Substitutions in a nanobody against a DUF3805 domain-containing protein

The target, a DUF3805 domain-containing protein from a Gammaproteobacteria bacterium: MKTFESNTWSINLPDDWDEEHDDEGVTLFNPHGSGALEISAVERDEVVDDGFLEFMAAEHLEAGAEPSEVEFGDFEGLEFGYGGDDDNYWREWYLRADNLMLYITYHCPLADEGGEDDEVDAILETLTLL

The starting binder, a nanobody of 118 residues: QVQLVESGGGLVQPGGSLRLSCAASGFTFSSYIINWYRQVPGQGLEWVTSINPGELTQYADSVKGRFTVSRDNPKSTVSLQMNSLKPEDTGVYYCMAMKLKRRLYEHWGQGTQVTVSS

Here is the predicted structure of the unmutated complex.
């Protein structure tokens, strides 16, 4: 296990996962795996509540999507799962801790649906507010 | 080419009003969350208000009841009506378009100066 650390949050990765980052976020992936995990952060001047998560996820909710309520490490929020028109399987998260929201997506080819889900869940469980 | 251009800033006396506008081009404006931020002298960047594609709004406590954000998607514009202005509202106001698709995308305007002074 190795750690990727931003200014406001961290996550642990298996040693065979790589990361690519820029000013707005990070892509986490196993070069021999099937999908990619992307994490972006939105920092507010005040505590992020469930209303803010719903505000940010409004396109999904207005389309009638029903999220799961989830907790991952220090974070909690909403998860959406769906098969996209692009032949990809998608998982999408809107997670909060204190004044921070993490927007997280996972995608892989639809034919590989579920194959990395347990490993992705284990990685997300290591999310830490810094 | 993505552009956001703010306008409508200026000098106003305390208690006065201003209406800021943010005009967008080069992207599908209607699918973005539009945010207003301000850079207050001696402070960092401060979130003011947001409006999402469904026209739901959120406001910082410091402006609630005084400021109103609205959008005109056919014209690709967002307006910020600022009433009962106070000296502490002085700053450079930026609009920012945000979209959450795969990851976060942000487009920032150049800012417009608002000065509230006697």
């Amino acid at each position: 296990m190795k750690t990727f650390e931003s200014n406001t949050w961290s996550i642990n990765l298996p040693d065979d996962w790589d990361e690519e980052h820029d000013d707005e976020g990070v892509t986490l992936f196993n070069p021999h795996g099937s999908g990619a995990l992307e994490i972006s952060a939105v920092e507010r001047d005040e505590v992020v509540d469930d209303g803010f998560l719903e505000f940010m996820a409004a396109e999904h909710l207005e389309a009638g999507a029903e999220p799961s309520e989830v907790e991952f490490g220090d974070f909690e929020g909403l998860e959406f799962g769906y098969g996209g028109d692009d032949d990809n399987y998608w998982r999408e998260w809107y997670l909060r801790a204190d004044n921070l929201m993490l927007y997280i997506t996972y995608h892989c080819p639809l034919a590989d649906e579920g194959g990395e889900d347990d490993e992705v869940d284990a990685i997300l469980e290591t999310l830490t507010l810094l | 080419q993505v552009q956001l251009v703010e306008s409508g800033g200026g000098l106003v006396q305390p208690g006065g009003s201003l209406r800021l506008s943010c005009a967008a081009s080069g992207f599908t404006f209607s699918s973005y969350i539009i945010n207003w931020y301000r850079q207050v002298p001696g402070q960092g960047l401060e979130w003011v208000t947001s409006i999402n594609p469904g026209e739901l709004t959120q406001y910082a406590d410091s402006v609630k009841g005084r400021f109103t954000v609205s959008r005109d998607n056919p014209k690709s514009t967002v307006s910020l009506q600022m009433n009962s202005l106070k000296p502490e509202d002085t700053g450079v106001y930026y609009c920012m378009a945000m979209k959450l698709k795969r990851r976060l995308y942000e487009h920032w305007g150049q800012g417009t100066q608002v000065t509230v002074s006697s």

The site spans a helical patch around target Phe55 and Met56 and neighbouring strands bearing Tyr94, Tyr103 and the acidic Asp22 and Glu38. The binder's CDR2 meets the helix, while CDR3 lies against the strands. Numbering is sequential along each chain and follows no antibody scheme. All structures and outcomes here are computed, and none is measured in an assay.

In trial 1, the predicted affinity of the S31T + I51P variant declines sharply from that of the parent sequence, meaning the best design so far. Binder Ser31 and Ile51 originally only graze target Glu59 and Phe55, yet the variant cannot be placed reliably. Proline may distort the backbone leading into CDR2, though its effect is not isolated.

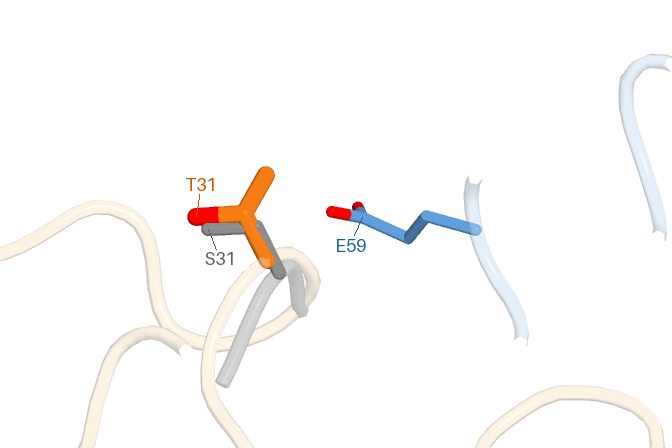
S31T is overlaid on the parent pose near target Glu59, with the old side chain gray, the new one orange and target residues blue. In every panel, a dashed line is a polar contact in that particular model; the discussion ignores those that don't recur across predictions.

Per the model, I33L + L100I in trial 2 probably impairs recognition severely. Binder residue 33 loses target Met56, and the backbone hydrogen bond of residue 100 moves from target Tyr103 to Tyr94. Binder Arg102 and Arg103 lose salt bridges to target Glu38 and Asp22, respectively, although binder Lys99 gains one to Glu59. Altered branching may be enough to shift CDR3.

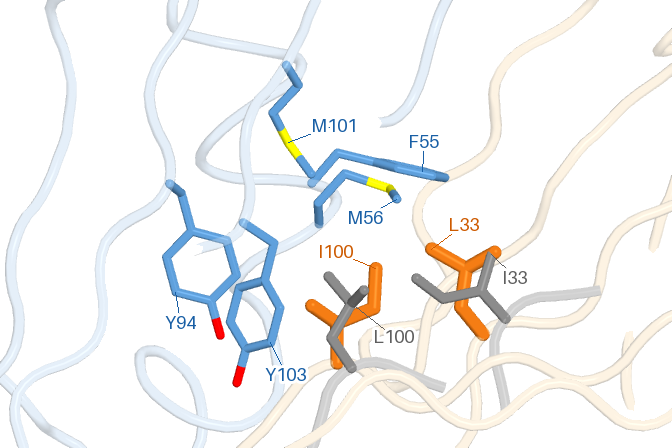
I33L + L100I is shown with target Phe55, Met56, Tyr94 and Tyr103.

Trial 3 evaluates L100N + R103F, which is predicted to bind more weakly than the parent sequence. Binder Asn100 replaces packing against target Met56 and Tyr94 with hydrogen bonds, while binder Phe103 exchanges salt bridges for broad contact with the strands. A polar amide may suit leucine's hydrophobic niche poorly, but either substitution could contribute.

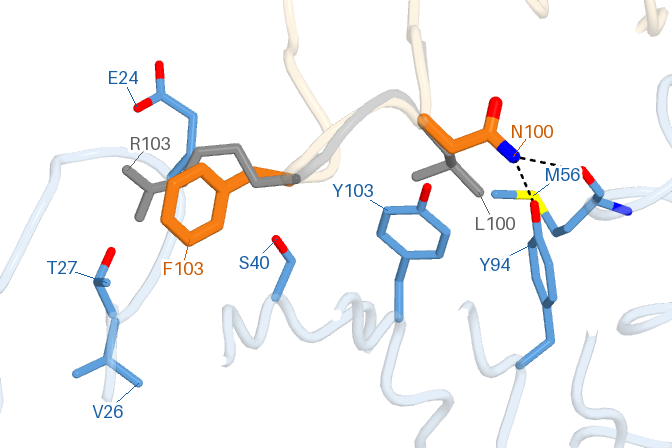
L100N + R103F is shown with target Glu24, Val26, Met56, Tyr94 and Tyr103.

The N52A + L100I mutant of trial 4 is expected to bind far less avidly than the parent sequence. No dependable complex emerges. Alanine lacks the amide with which binder Asn52 bonds to the backbone of target Phe55, and L100I recurs from trial 2, so both are suspect.

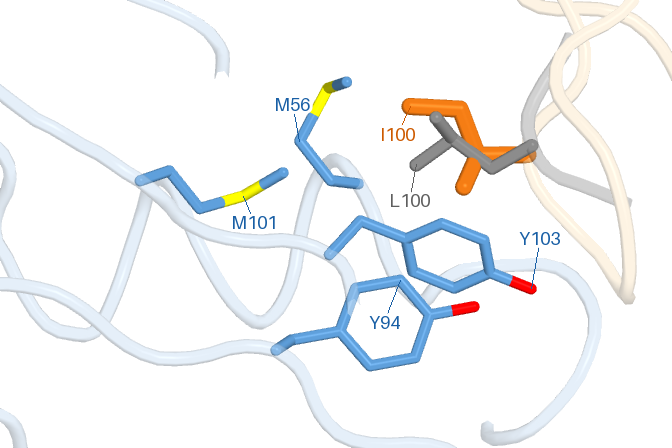
L100I is shown among target Met56, Tyr94, Met101 and Tyr103.

Trial 5 brings P53T + L104I: modelled binding improves, and the variant becomes the parent sequence. Binder Ile104 keeps the backbone hydrogen bond to target Ser40 and adds packing against Ser40 and Tyr103. Binder Thr53 only brushes the helix, but its neighbour Gly54 gains a backbone hydrogen bond to target Glu62. Either gain could outweigh the contacts lost by binder Ile33 and Arg102.

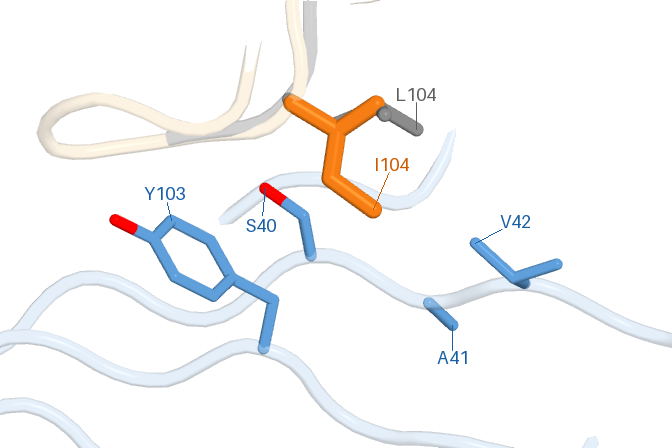
L104I is shown beside target Ser40, Ala41, Val42 and Tyr103.

With N52M + I104W in place in trial 6, the binder is predicted to underperform the parent sequence badly. Its position on the target becomes uncertain. Methionine cannot reproduce the hydrogen bond of binder Asn52, and tryptophan may be too large for the space beside target Ser40 and Tyr103.

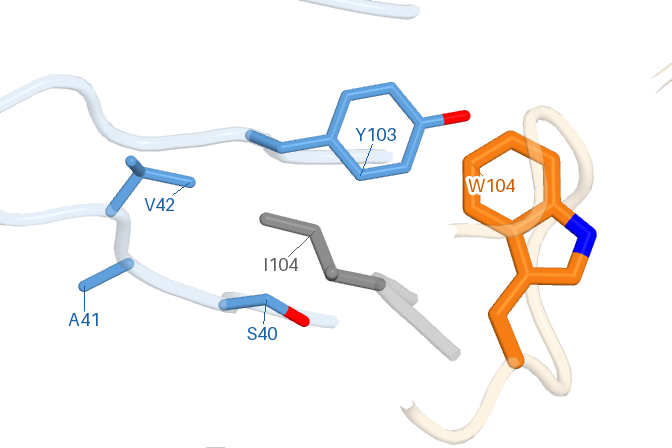
I104W is overlaid on the parent pose near target Ser40, Val42 and Tyr103.

For the L56F + R102Q variant of trial 7, computed affinity holds roughly steady, and the parent sequence stays. Binder Phe56 rests against target Phe55 as leucine does. Binder Gln102 still lies against target Glu38 and Trp90, with a hydrogen bond replacing the salt bridge to Glu38. A long polar side chain may therefore suffice without a charge.

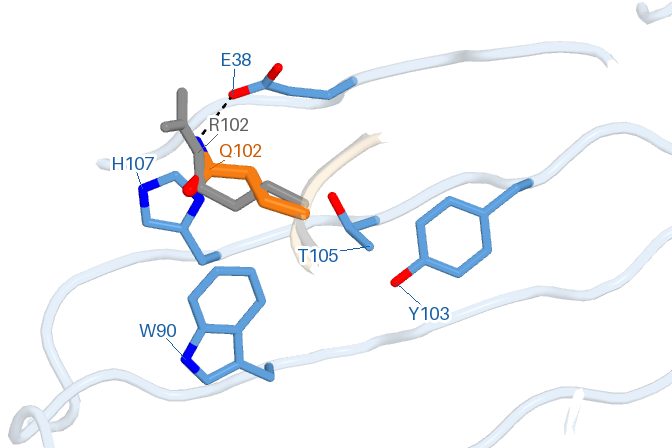
R102Q is shown with target Glu38, Trp90, Tyr103 and Thr105.

Per the model, Q58W + L100Y in trial 8 probably weakens recognition greatly. Binder Trp58 extends beyond target Phe55 to Gly51 and Phe52. Binder Tyr100 reaches target Val42 but stops packing against Tyr94, and its backbone hydrogen bond switches from target Tyr103 to Tyr94. The same switch occurs in trial 2 and may signal a displaced loop.

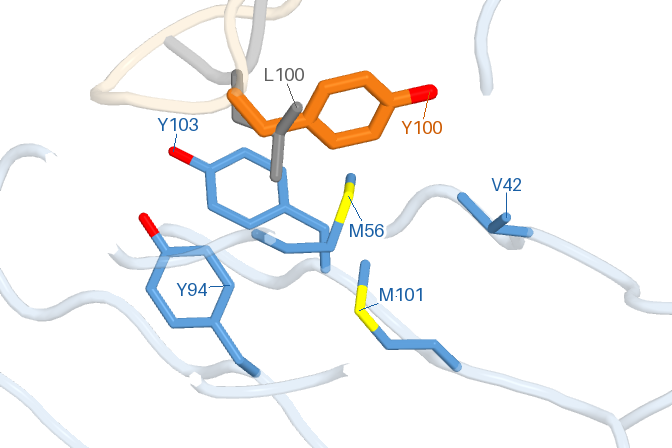
L100Y is shown with target Val42, Met56, Tyr94 and Tyr103.

Trial 9 evaluates T53V + L100W, which is predicted to bind far more weakly than the parent sequence. The model finds no convincing arrangement. Binder Thr53 is peripheral, so crowding by tryptophan among target Met56, Tyr94 and Tyr103 seems the likelier cause.

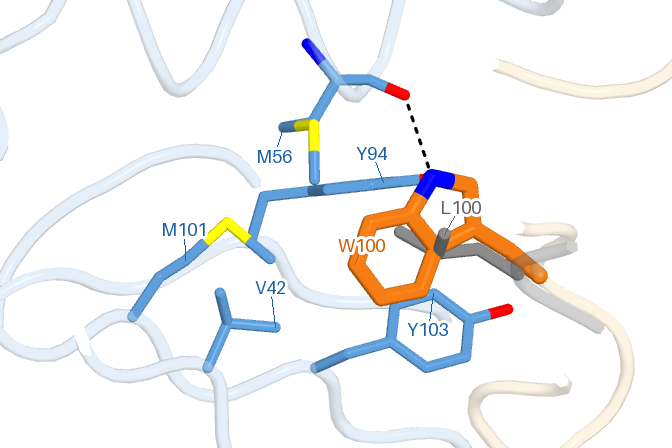
L100W is shown among target Val42, Met56, Tyr94 and Tyr103.

The N52D + R102I mutant of trial 10 is expected to bind much less avidly than the parent sequence. It has no reliable placement. Charged aspartate cannot donate a hydrogen bond to the backbone of target Phe55, and isoleucine offers target Glu38 no polar partner, so both contact regions may suffer.

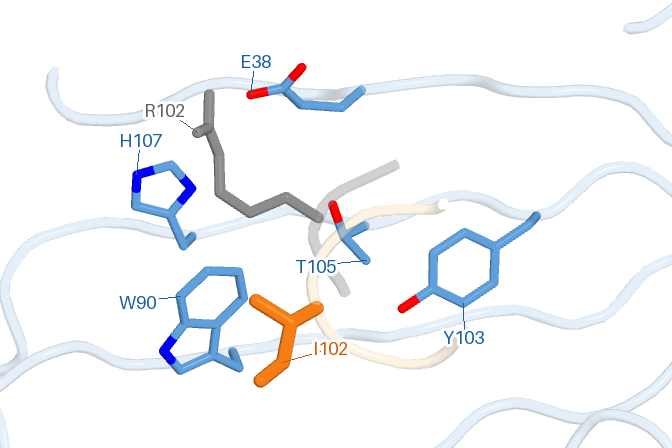
R102I is overlaid on the parent pose near target Glu38, Trp90 and Thr105.

Trial 11 combines I51P + N52D: modelled binding deteriorates steeply versus the parent sequence. As with each earlier variant carrying either substitution, no trustworthy complex results. Together they plausibly disturb both the shape of CDR2 and its bond to target Phe55.

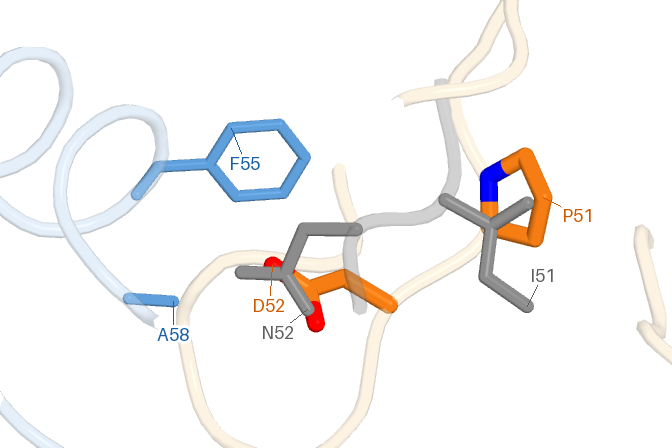
I51P + N52D is overlaid on the parent pose near target Phe55 and Ala58.

With T53Y + G54K in place in trial 12, the binder underperforms the parent sequence in the prediction. Binder Tyr53 hydrogen-bonds to the backbone of target Ala58 and Glu59, and binder Lys54 forms a salt bridge with target Glu62 in place of glycine's backbone bond. These seemingly favorable contacts do not explain the decline.

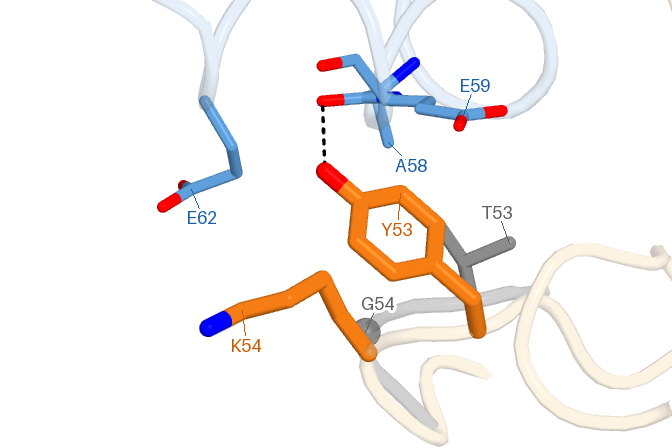
T53Y + G54K is shown with target Ala58, Glu59 and Glu62.

For the Q58L + R103F variant of trial 13, predicted affinity improves, and both substitutions enter the parent sequence. Binder Leu58 adds target Phe52 to the existing contact with Phe55, a sensible hydrophobic match. Binder Phe103 gives up salt bridges with target Asp22 and Glu38 but lies against both, newly reaching Glu24, Ile39 and Ser40. Binder Met98 and Ile104 also gain contact with target Met56 and Val42, respectively.

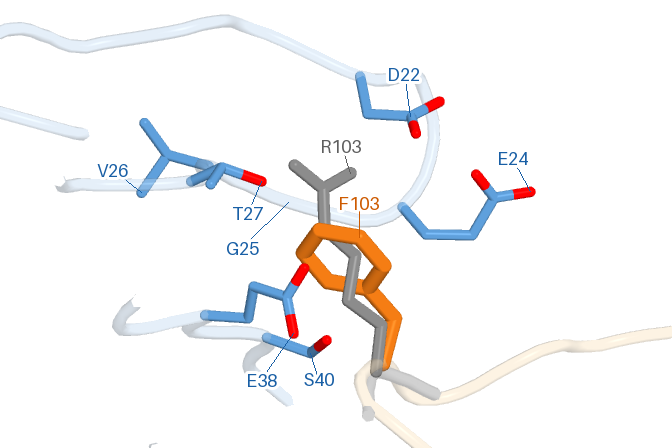
R103F is shown with target Asp22, Glu24, Val26, Glu38 and Ser40.

Per the model, G54A + F103R in trial 14 probably leaves recognition intact, and the parent sequence is retained. Binder Arg103 recovers its salt bridges, while binder Ala54 touches target Glu62 without the backbone bond. This hints that Leu58 matters more than Phe103 in the preceding gain, although G54A clouds the comparison.

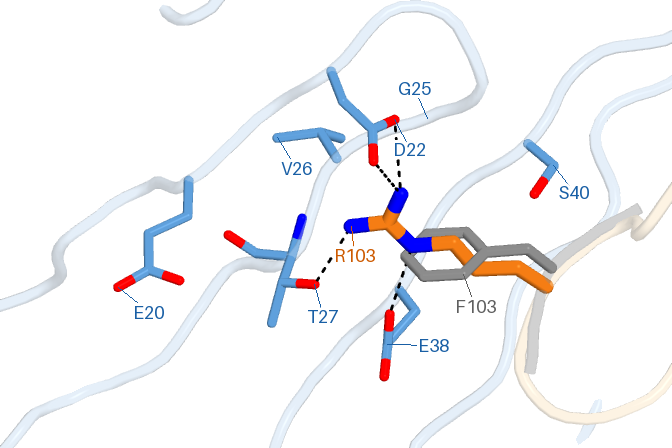
F103R is shown with target Asp22, Val26, Thr27 and Glu38.

Trial 15 evaluates I51V + L58F, which is predicted to bind more weakly than the parent sequence. Binder Val51 still skims target Phe55, and binder Phe58 meets target Phe52 and Phe55 just as leucine does. The contacts leave the loss unexplained.

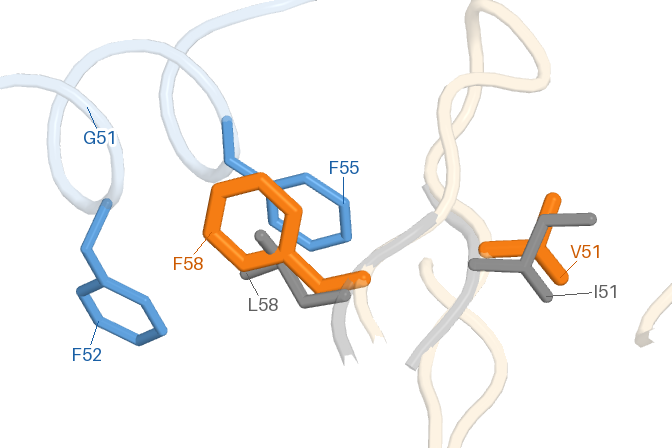
I51V + L58F is shown with target Gly51, Phe52 and Phe55.

The best design overall, from trial 13, carries P53T + Q58L + R103F + L104I. It is predicted to bind far better than the starting nanobody, through a confidently modelled interface.

Final sequence: QVQLVESGGGLVQPGGSLRLSCAASGFTFSSYIINWYRQVPGQGLEWVTSINTGELTLYADSVKGRFTVSRDNPKSTVSLQMNSLKPEDTGVYYCMAMKLKRFIYEHWGQGTQVTVSS

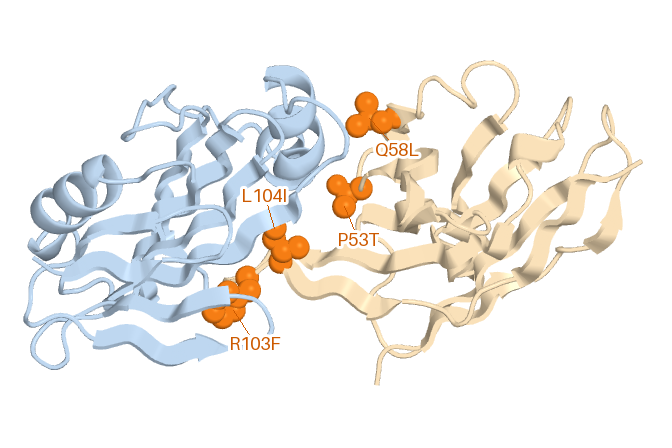
The final complex shows the target in pale blue, the binder in pale orange and the substituted side chains as orange spheres.

The predictions favor a binder that grips both helix and strands, although paired substitutions make each positional preference an inference. Around target Phe52, Phe55 and Met56, they favor hydrophobic binder residues Ile33, Leu58 and leucine or phenylalanine at 56, with Asn52 bonding to the target backbone. Against the strands, they favor leucine at binder position 100, arginine or glutamine at 102, phenylalanine or arginine at 103, and isoleucine at 104. They argue against replacing binder Asn52 or Leu100, against proline at 51, against aromatic bulk at 58 or 104, and against tyrosine at 53 paired with lysine at 54.